# Editing an antibody Fv against a bacterial DUF1858 protein

The target was a bacterial DUF1858 domain-containing protein, of which the sequence below may represent only one domain. Its site consisted of a cysteine-containing loop and the helices beside it.

Target sequence: MNLKNDLGSQAIQDVLTSYPEIGEILQRYDIGCVTCKVGICLLKDVVSIHGLSKEDEAGIEAEINDYLTSKAA

Starting antibody Fv: VH: QVHLQQSGAELLRPGTSVKMSCKASGYDFTKNFHGWTKQRPGHGLEWIGDINLHFGQINYNEKFKGKATLTADKSSSTAYMQFSSLTSEDSAIYYCARYNTETKDPILEYYWGQGTSVTVSS VL: DIILTQDELSNPVTSGESVSISCRSSKSLLIQDGIYGLNWFLQRPGQSPQLLIYLGSNRASGVSDRFSGSGSGTDFTLEISRVKAEDVGVYYCQQLVDDTVTFGGGTKLEIK

Structure prediction before any mutation:
């Protein structure tokens, strides 16, 4: 998974604090409980442990990157 | 400094409801989980559930679904737990706690309120 | 569901002794390399619980270096060296790895 701003390698707690809309993206793919209770799991690991299809993972990647592009503009 | 002030002791009749409060100070209320734990006299700790407004999460121990209702008010920095259909089995001390992890060099912050004593008697 | 099992101490402890308290989990508590979602609390008589050890082996702020946590995967130990009267109480392990929170049944420490 190739996310802009190296977000795949950031703790999910920090990602969702900075970009709450990413939480909404994940929820649309049934990743509603995106945080381990401790909140230090990496965003890429949270996505990968859910056993999603390659199509769904690519969709998540595209939506997150599109969001980040629009926010930078 | 971190502080959690819980509401006062309650003496209630069976079949009624109670709503307890946990007022927070000294930290970012919305970023933290606020959890509730039951302890009957001479017994261990039994987690009821928690709430986190920042992530929009409410989690319950399955045993307490339909029994406990967790809410929070960010404007007053107060977490609430409502218990319904009280029985003598609900006589216990109820603790609120706040927990959060700083992701850098990870550090867990975990603080408890003083407890609310609930007594349910006929 | 994650189940935490704590053994009872067989005898009261002599002041100045070292003691080990065990906690076993039904599932691995690994979060990521070297970090486990297992915490230890002390509840002294009449008091709220107090965090001692977090995320497997880290001492909470203000906690004596007489307390140490160790273990990995499913087996965890709290060590208390030079036990003092102030250490009397019930020790609970707790997991924080999924949507739910689980406490062990507690281990009572008494001094003879």
């Amino acid at each position: 998974m190739n996310l802009k701003n190296d977000l795949g390698s950031q703790a999910i707690q920090d990602v969702l604090t900075s970009y709450p809309e990413i939480g909404e993206i994940l929820q649309r793919y049934d990743i509603g409980c995106v945080t381990c209770k401790v909140g230090i799991c990496l965003l890429k690991d949270v996505v990968s442990i859910h056993g999603l299809s390659k199509e769904d993972e690519a969709g998540i990647e595209a939506e997150i990157n599109d969001y980040l592009t629009s926010k930078a503009a | 400094q971190v502080h959690l002030q819980q509401s006062g002791a309650e003496l209630l009749r069976p079949g009624t409801s109670v709503k307890m409060s946990c007022k927070a100070s000294g930290y970012d209320f919305t970023k933290n989980f606020h959890g509730w734990t039951k302890q009957r006299p001479g017994h261990g700790l039994e987690w009821i559930g928690d709430i986190n407004l920042h992530f929009g999460q409410i989690n319950y121990n399955e045993k307490f679904k339909g029994k406990a209702t967790l809410t929070a008010d960010k404007s007053s920095s107060t977490a609430y737990m409502q218990f319904s259909s009280l029985t003598s089995e609900d006589s216990a001390i109820y603790y609120c706690a706040r927990y959060n992890t700083e992701t850098k060099d990870p550090i867990l912050e975990y603080y408890w309120g003083q407890g609310t004593s609930v007594t349910v008697s006929s | 569901d994650i189940i935490l099992t704590q053994d009872e101490l067989s005898n009261p402890v002599t002041s100045g002794e070292s003691v080990s308290i065990s906690c076993r989990s039904s599932k691995s508590l690994l979060i990521q390399d070297g970090i486990y979602g297992l915490n230890w609390f002390l509840q002294r008589p009449g008091q709220s619980p107090q965090l001692l050890i977090y995320l497997g082996s880290n001492r909470a702020s203000g906690v004596s270096d007489r307390f140490s946590g160790s273990g990995s995967g499913t087996d965890f130990t709290l060590e208390i060296s030079r036990v003092k009267a102030e250490d009397v109480g019930v020790y609970y392990c707790q997991q924080l790895v999924d949507d739910t929170v689980t406490f062990g049944g507690g281990t009572k420490l008494e001094i003879k």

All structures were modelled, and every change in binding reflects how a prediction scored the variant's interface, not a measurement. Residues are numbered sequentially along each chain. Antibody residues are marked heavy or light, and unmarked residues belong to the target.

In the starting design, Lys37 formed a salt bridge with heavy Asp50 and lay against heavy Phe33, heavy Tyr99 and light Leu96. Val38 and Ile40 met mainly aliphatic side chains, while heavy CDR-H2 and CDR-H3 reached the helix spanning Gln13 to Thr17. Each step was built on, and compared with, the best design so far, termed the reference.

## Heavy P106L, light I31A and light V97F

The first step combined heavy P106L with light I31A and V97F, and came out ahead in the prediction. Light Val97 had only grazed Cys36 and Lys37, whereas phenylalanine packed against Cys41 and Ile49 and shared a backbone hydrogen bond with Lys37. Heavy Leu106 retained the proline's contact with Ile40, and light Ala31 kept Ile40 but lost Val38. The added nonpolar packing was a plausible cause, although no edit was tested alone. All three entered the reference.

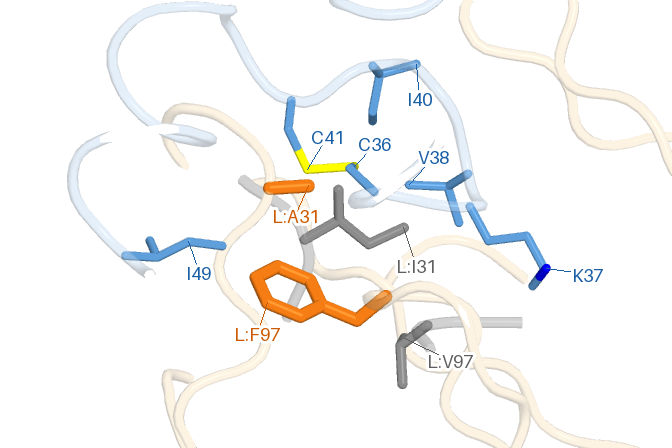
Light I31A and V97F near Val38, Ile40, Cys41 and Ile49, with old side chains gray, new ones orange and target residues blue. Here and below, any dashes link polar atoms that lie close in one sampled model; the discussion ignores those that don't recur across predictions.

## Heavy D50N, F55I and T101G

Together, heavy D50N, F55I and T101G were far inferior by the score and were discarded. The variant could not be placed reliably. In the reference, heavy Asp50 had paired with Lys37, heavy Phe55 had covered Gln13, Leu16 and Val34, and heavy Thr101 had hydrogen-bonded to Gln13 and the Val38 backbone. Losing the negative charge or the threonine hydroxyl may have been responsible.

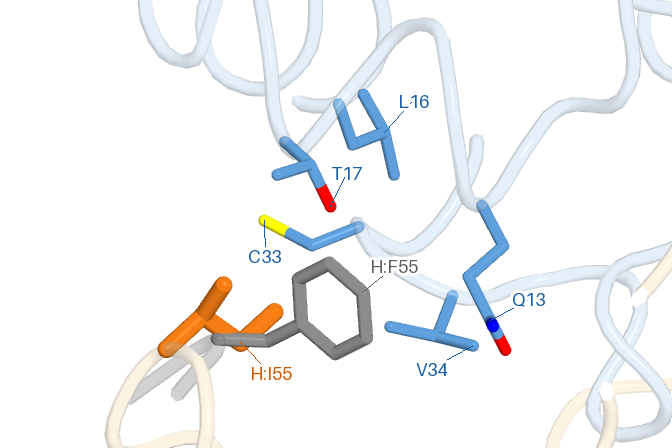
Heavy F55I near Gln13, Leu16 and Val34, with the variant laid onto the reference pose.

## Heavy Q57E

Heavy Q57E, in CDR-H2, scored about level with the reference and was not kept. Like glutamine, glutamate rested against Cys33 and Val34 and hydrogen-bonded to the Val34 backbone. An additional bond to the Cys33 backbone brought no evident benefit.

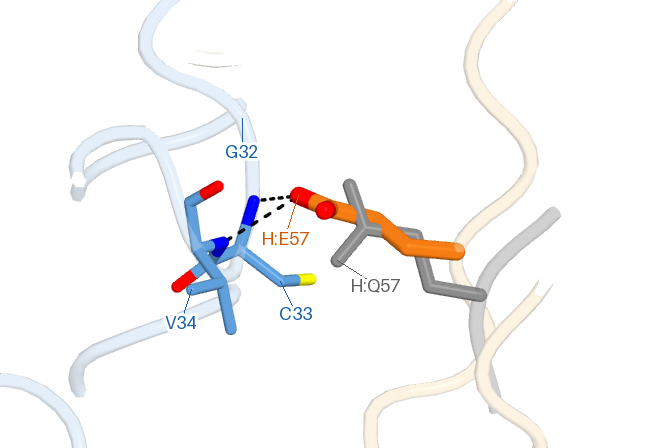
Heavy Q57E beside Gly32, Cys33 and Val34.

## Light I35Q

The prediction hardly changed with light I35Q, so the reference stood. Glutamine preserved the isoleucine's contact with Ile40, which light Gln32 now also touched. This CDR-L1 position apparently did not require a wholly nonpolar side chain.

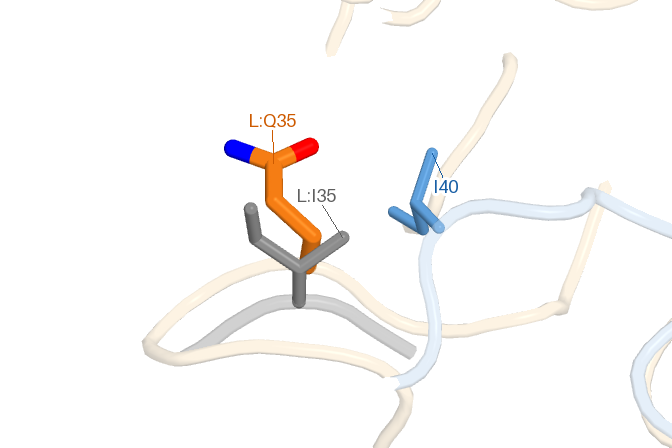
Light I35Q beside Ile40.

## Heavy F33R, heavy F55I and light T100A

Combining heavy F33R and F55I with light T100A gave a near tie, and none was retained. Heavy Arg33 lost the ring's contact with Val34 and bonded to the Lys37 backbone, bringing like charges close. Heavy Ile55 held only Leu16, and light Ala100 gave up a marginal contact with Lys37. New hydrogen bonds from heavy Asn59 to Lys37 and from light Asp99 to Cys33 may have offset these costs.

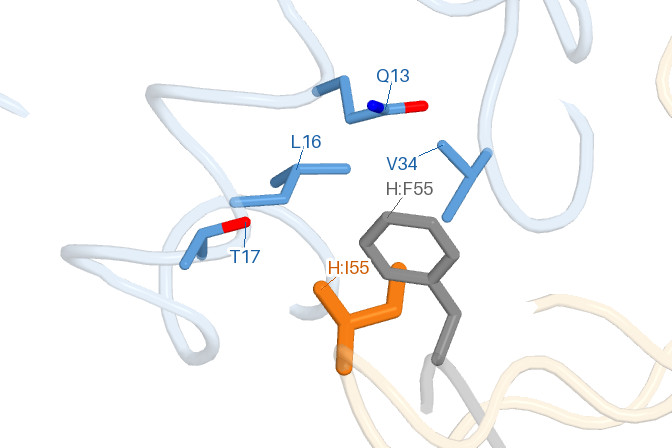
Heavy F55I near Gln13, Leu16, Thr17 and Val34.

## Heavy D50G, H54N and Y99W

The variant carrying heavy D50G, H54N and Y99W came out behind and was dropped. Its pose was uncertain. The edits removed the acid paired with Lys37, replaced a histidine bonded to Thr17 and enlarged a ring lying against Lys37. Any could have contributed, though the salt bridge was again a suspect.

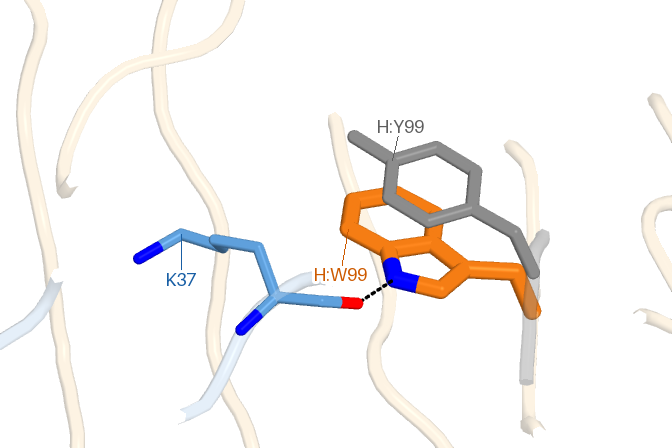
Heavy Y99W beside Lys37.

## Light F97W

Light F97W was neither superior nor inferior by the score, and phenylalanine stayed. Tryptophan maintained the backbone bond with Lys37 and the packing against Ile49, but lost Cys41. The larger ring thus seemed tolerated without being useful.

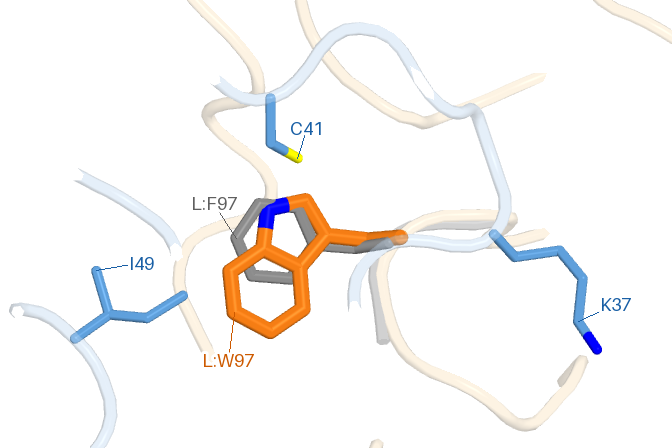
Light F97W near Lys37, Cys41 and Ile49.

## Heavy F33Y, heavy T103S and light L55I

Heavy F33Y and T103S, made with light L55I, proved inferior by the score and were set aside. Heavy Ser103 still hydrogen-bonded to Asp14 but, lacking threonine's methyl group, no longer packed against Ala11, Gln13 or Asp14. Heavy Tyr33 kept Lys37 without Val34, and light Ile55 kept Val38 without Ile40. Reduced packing was therefore a likely explanation.

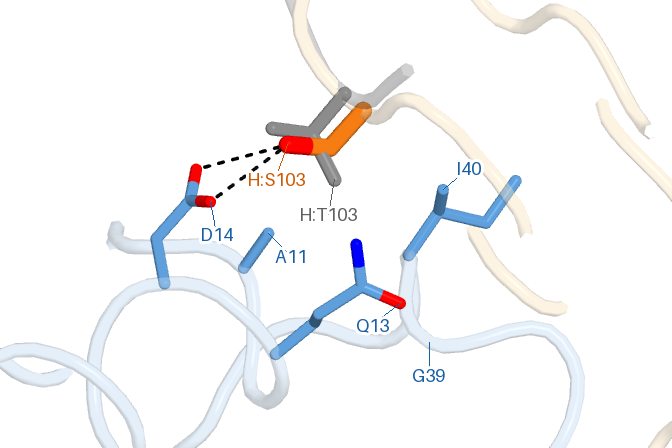
Heavy T103S near Ala11, Gln13 and Asp14.

## Heavy F33Y

On its own, heavy F33Y drew roughly even with the reference and was not adopted. The ring again lay against Lys37 and lost Val34. The preceding decline therefore probably involved one or both of the other edits.

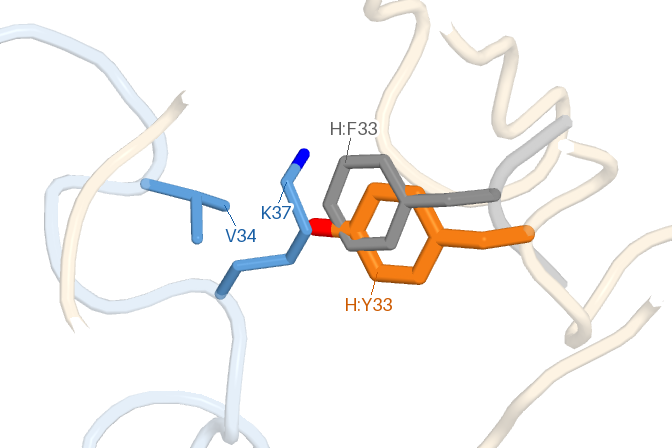
Heavy F33Y near Val34 and Lys37.

## Light D98T

With light D98T, in CDR-L3, the score was essentially unchanged, as was the reference. Both residues engaged Lys37 through a bond between backbones, suggesting that the aspartate's charge contributed little.

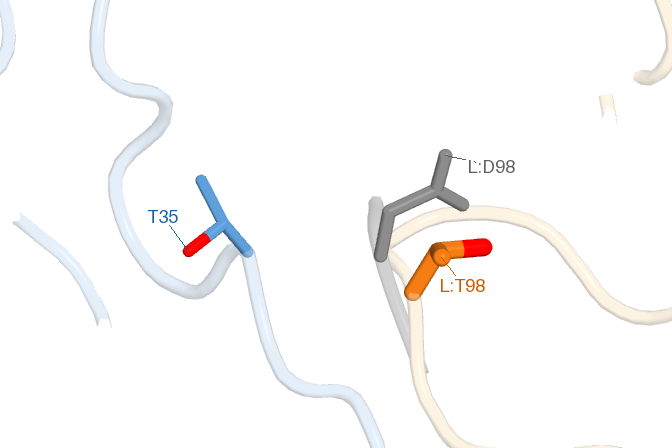
Light D98T near Thr35.

## Light L55V

Light L55V made little difference to the prediction and was not carried forward. Leucine had packed against Val38 and Ile40, whereas the shorter valine only brushed Val38. That this loss was tolerated pointed tentatively to heavy T103S in the earlier decline, although that edit was never isolated.

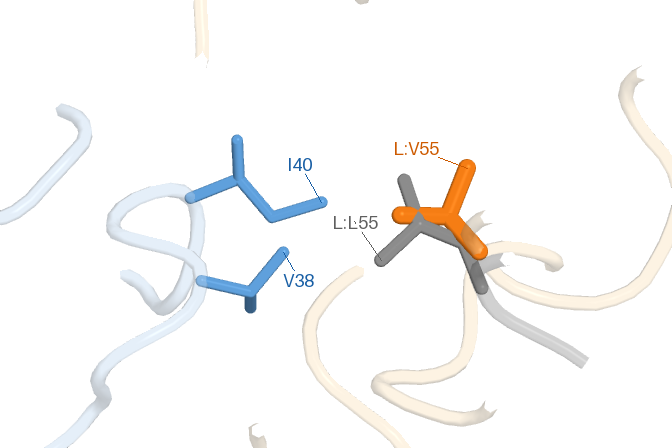
Light L55V near Val38 and Ile40.

## Heavy N100S

The score for heavy N100S was comparable to that of the reference, which remained in place. Asparagine had scarcely reached Gln13 and serine made no consistent contact, so there was probably little to lose.

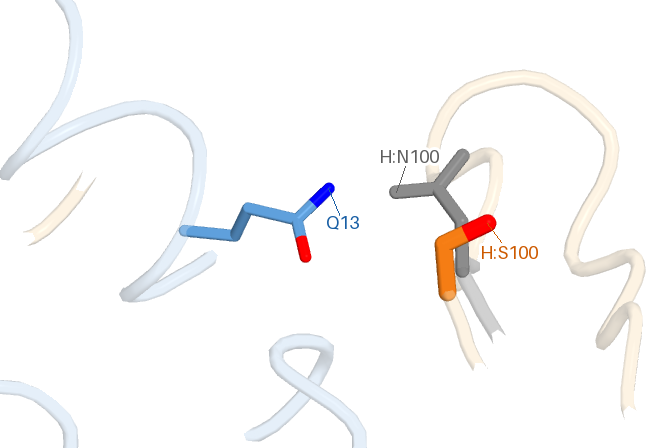
Heavy N100S near Gln13.

## Light L96E

Light L96E fell behind in the prediction and was rejected. No dependable pose emerged. Leucine had packed against Lys37 and Val38 and shared a backbone bond with the latter. Despite the nearby lysine, a carboxylate was presumably too costly to bury in this nonpolar contact.

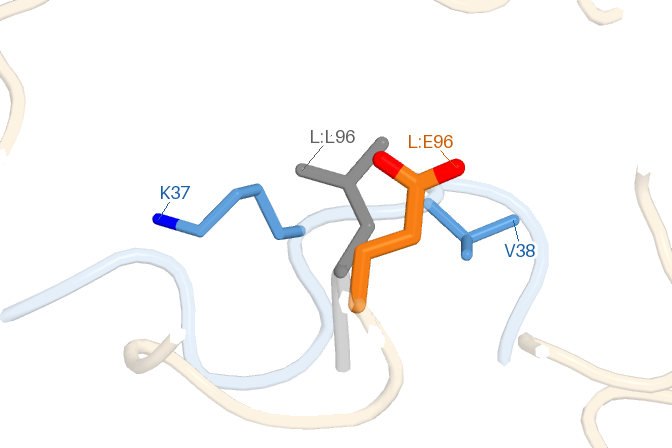
Light L96E beside Lys37 and Val38.

## Light D98P

Light D98P came out far ahead in the prediction and became the reference. Proline preserved the backbone bond with Lys37 and added packing against Cys36, Ile49 and His50, which neither aspartate nor threonine had provided. Its ring probably fitted this surface and may also have stiffened CDR-L3. Elsewhere, heavy Phe33 and Phe55 left Val34 for Cys33 and Thr35, respectively, and heavy Asn59 bonded to the Gly32 backbone.

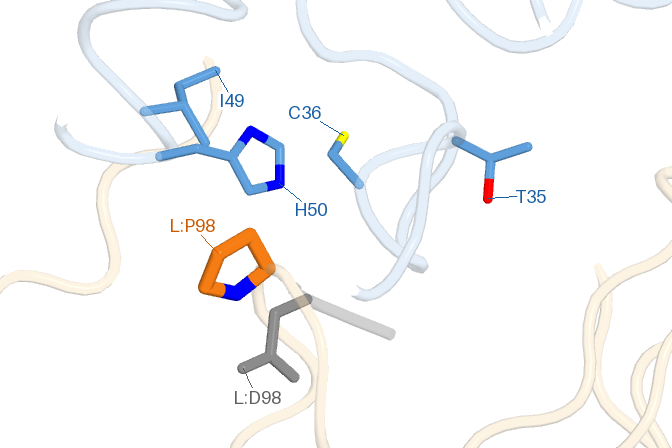
Light D98P near Thr35, Cys36, Ile49 and His50.

## Heavy D50I

By the score, heavy D50I was far inferior and was not kept. The variant had no trustworthy pose. Isoleucine could not replace the salt bridge and presumably left the charge of Lys37 without a partner. This single edit supported the suspicion raised by both combinations that had removed the acid.

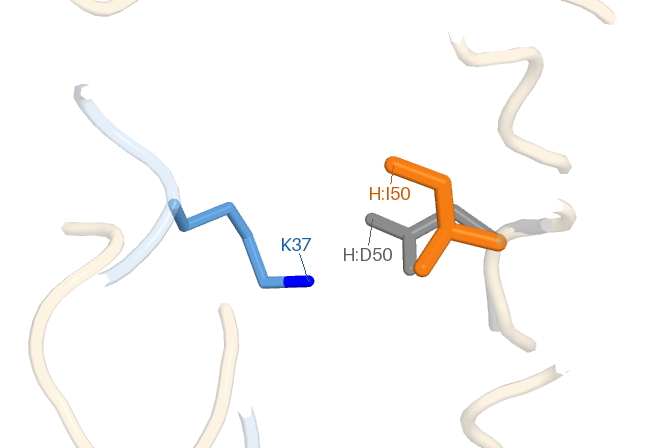
Heavy D50I beside Lys37, with the variant laid onto the reference pose.

## The final design and the target's preferences

The best design carried heavy P106L and light I31A, V97F and D98P. It was far superior to the start by the score, although its predicted interface was only moderately confident.

Final design: VH: QVHLQQSGAELLRPGTSVKMSCKASGYDFTKNFHGWTKQRPGHGLEWIGDINLHFGQINYNEKFKGKATLTADKSSSTAYMQFSSLTSEDSAIYYCARYNTETKDLILEYYWGQGTSVTVSS VL: DIILTQDELSNPVTSGESVSISCRSSKSLLAQDGIYGLNWFLQRPGQSPQLLIYLGSNRASGVSDRFSGSGSGTDFTLEISRVKAEDVGVYYCQQLFPDTVTFGGGTKLEIK

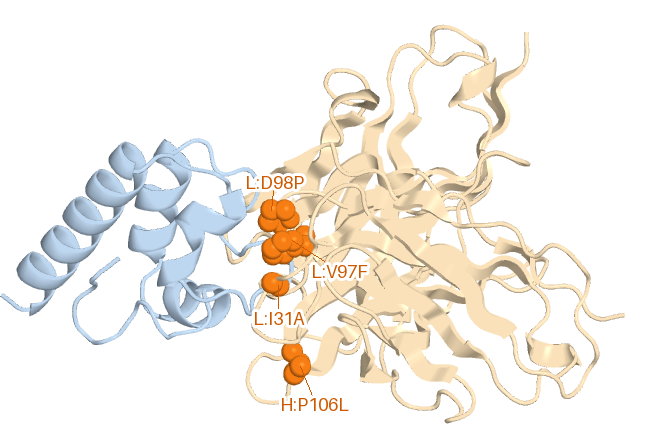
The final complex, with the target pale blue, the antibody pale orange and side chains differing from the start shown as orange spheres.

The predictions favored an interface centered on Lys37, with aspartate at heavy 50 to pair with its charge and leucine at light 96 against it and Val38. They also favored nonpolar cover for Cys36, Cys41, Ile49 and His50, from proline at light 98 and, less certainly, an aromatic ring at light 97. Threonines at heavy 101 and 103 bonded to the helix at Gln13 and Asp14 and seemed worth preserving, though both were changed only in combinations. Heavy 33, 57 and 100 and light 35 and 55 tolerated the single edits tried. The changes to avoid, for predicted binding, were removing the acid at heavy 50 and introducing one at light 96.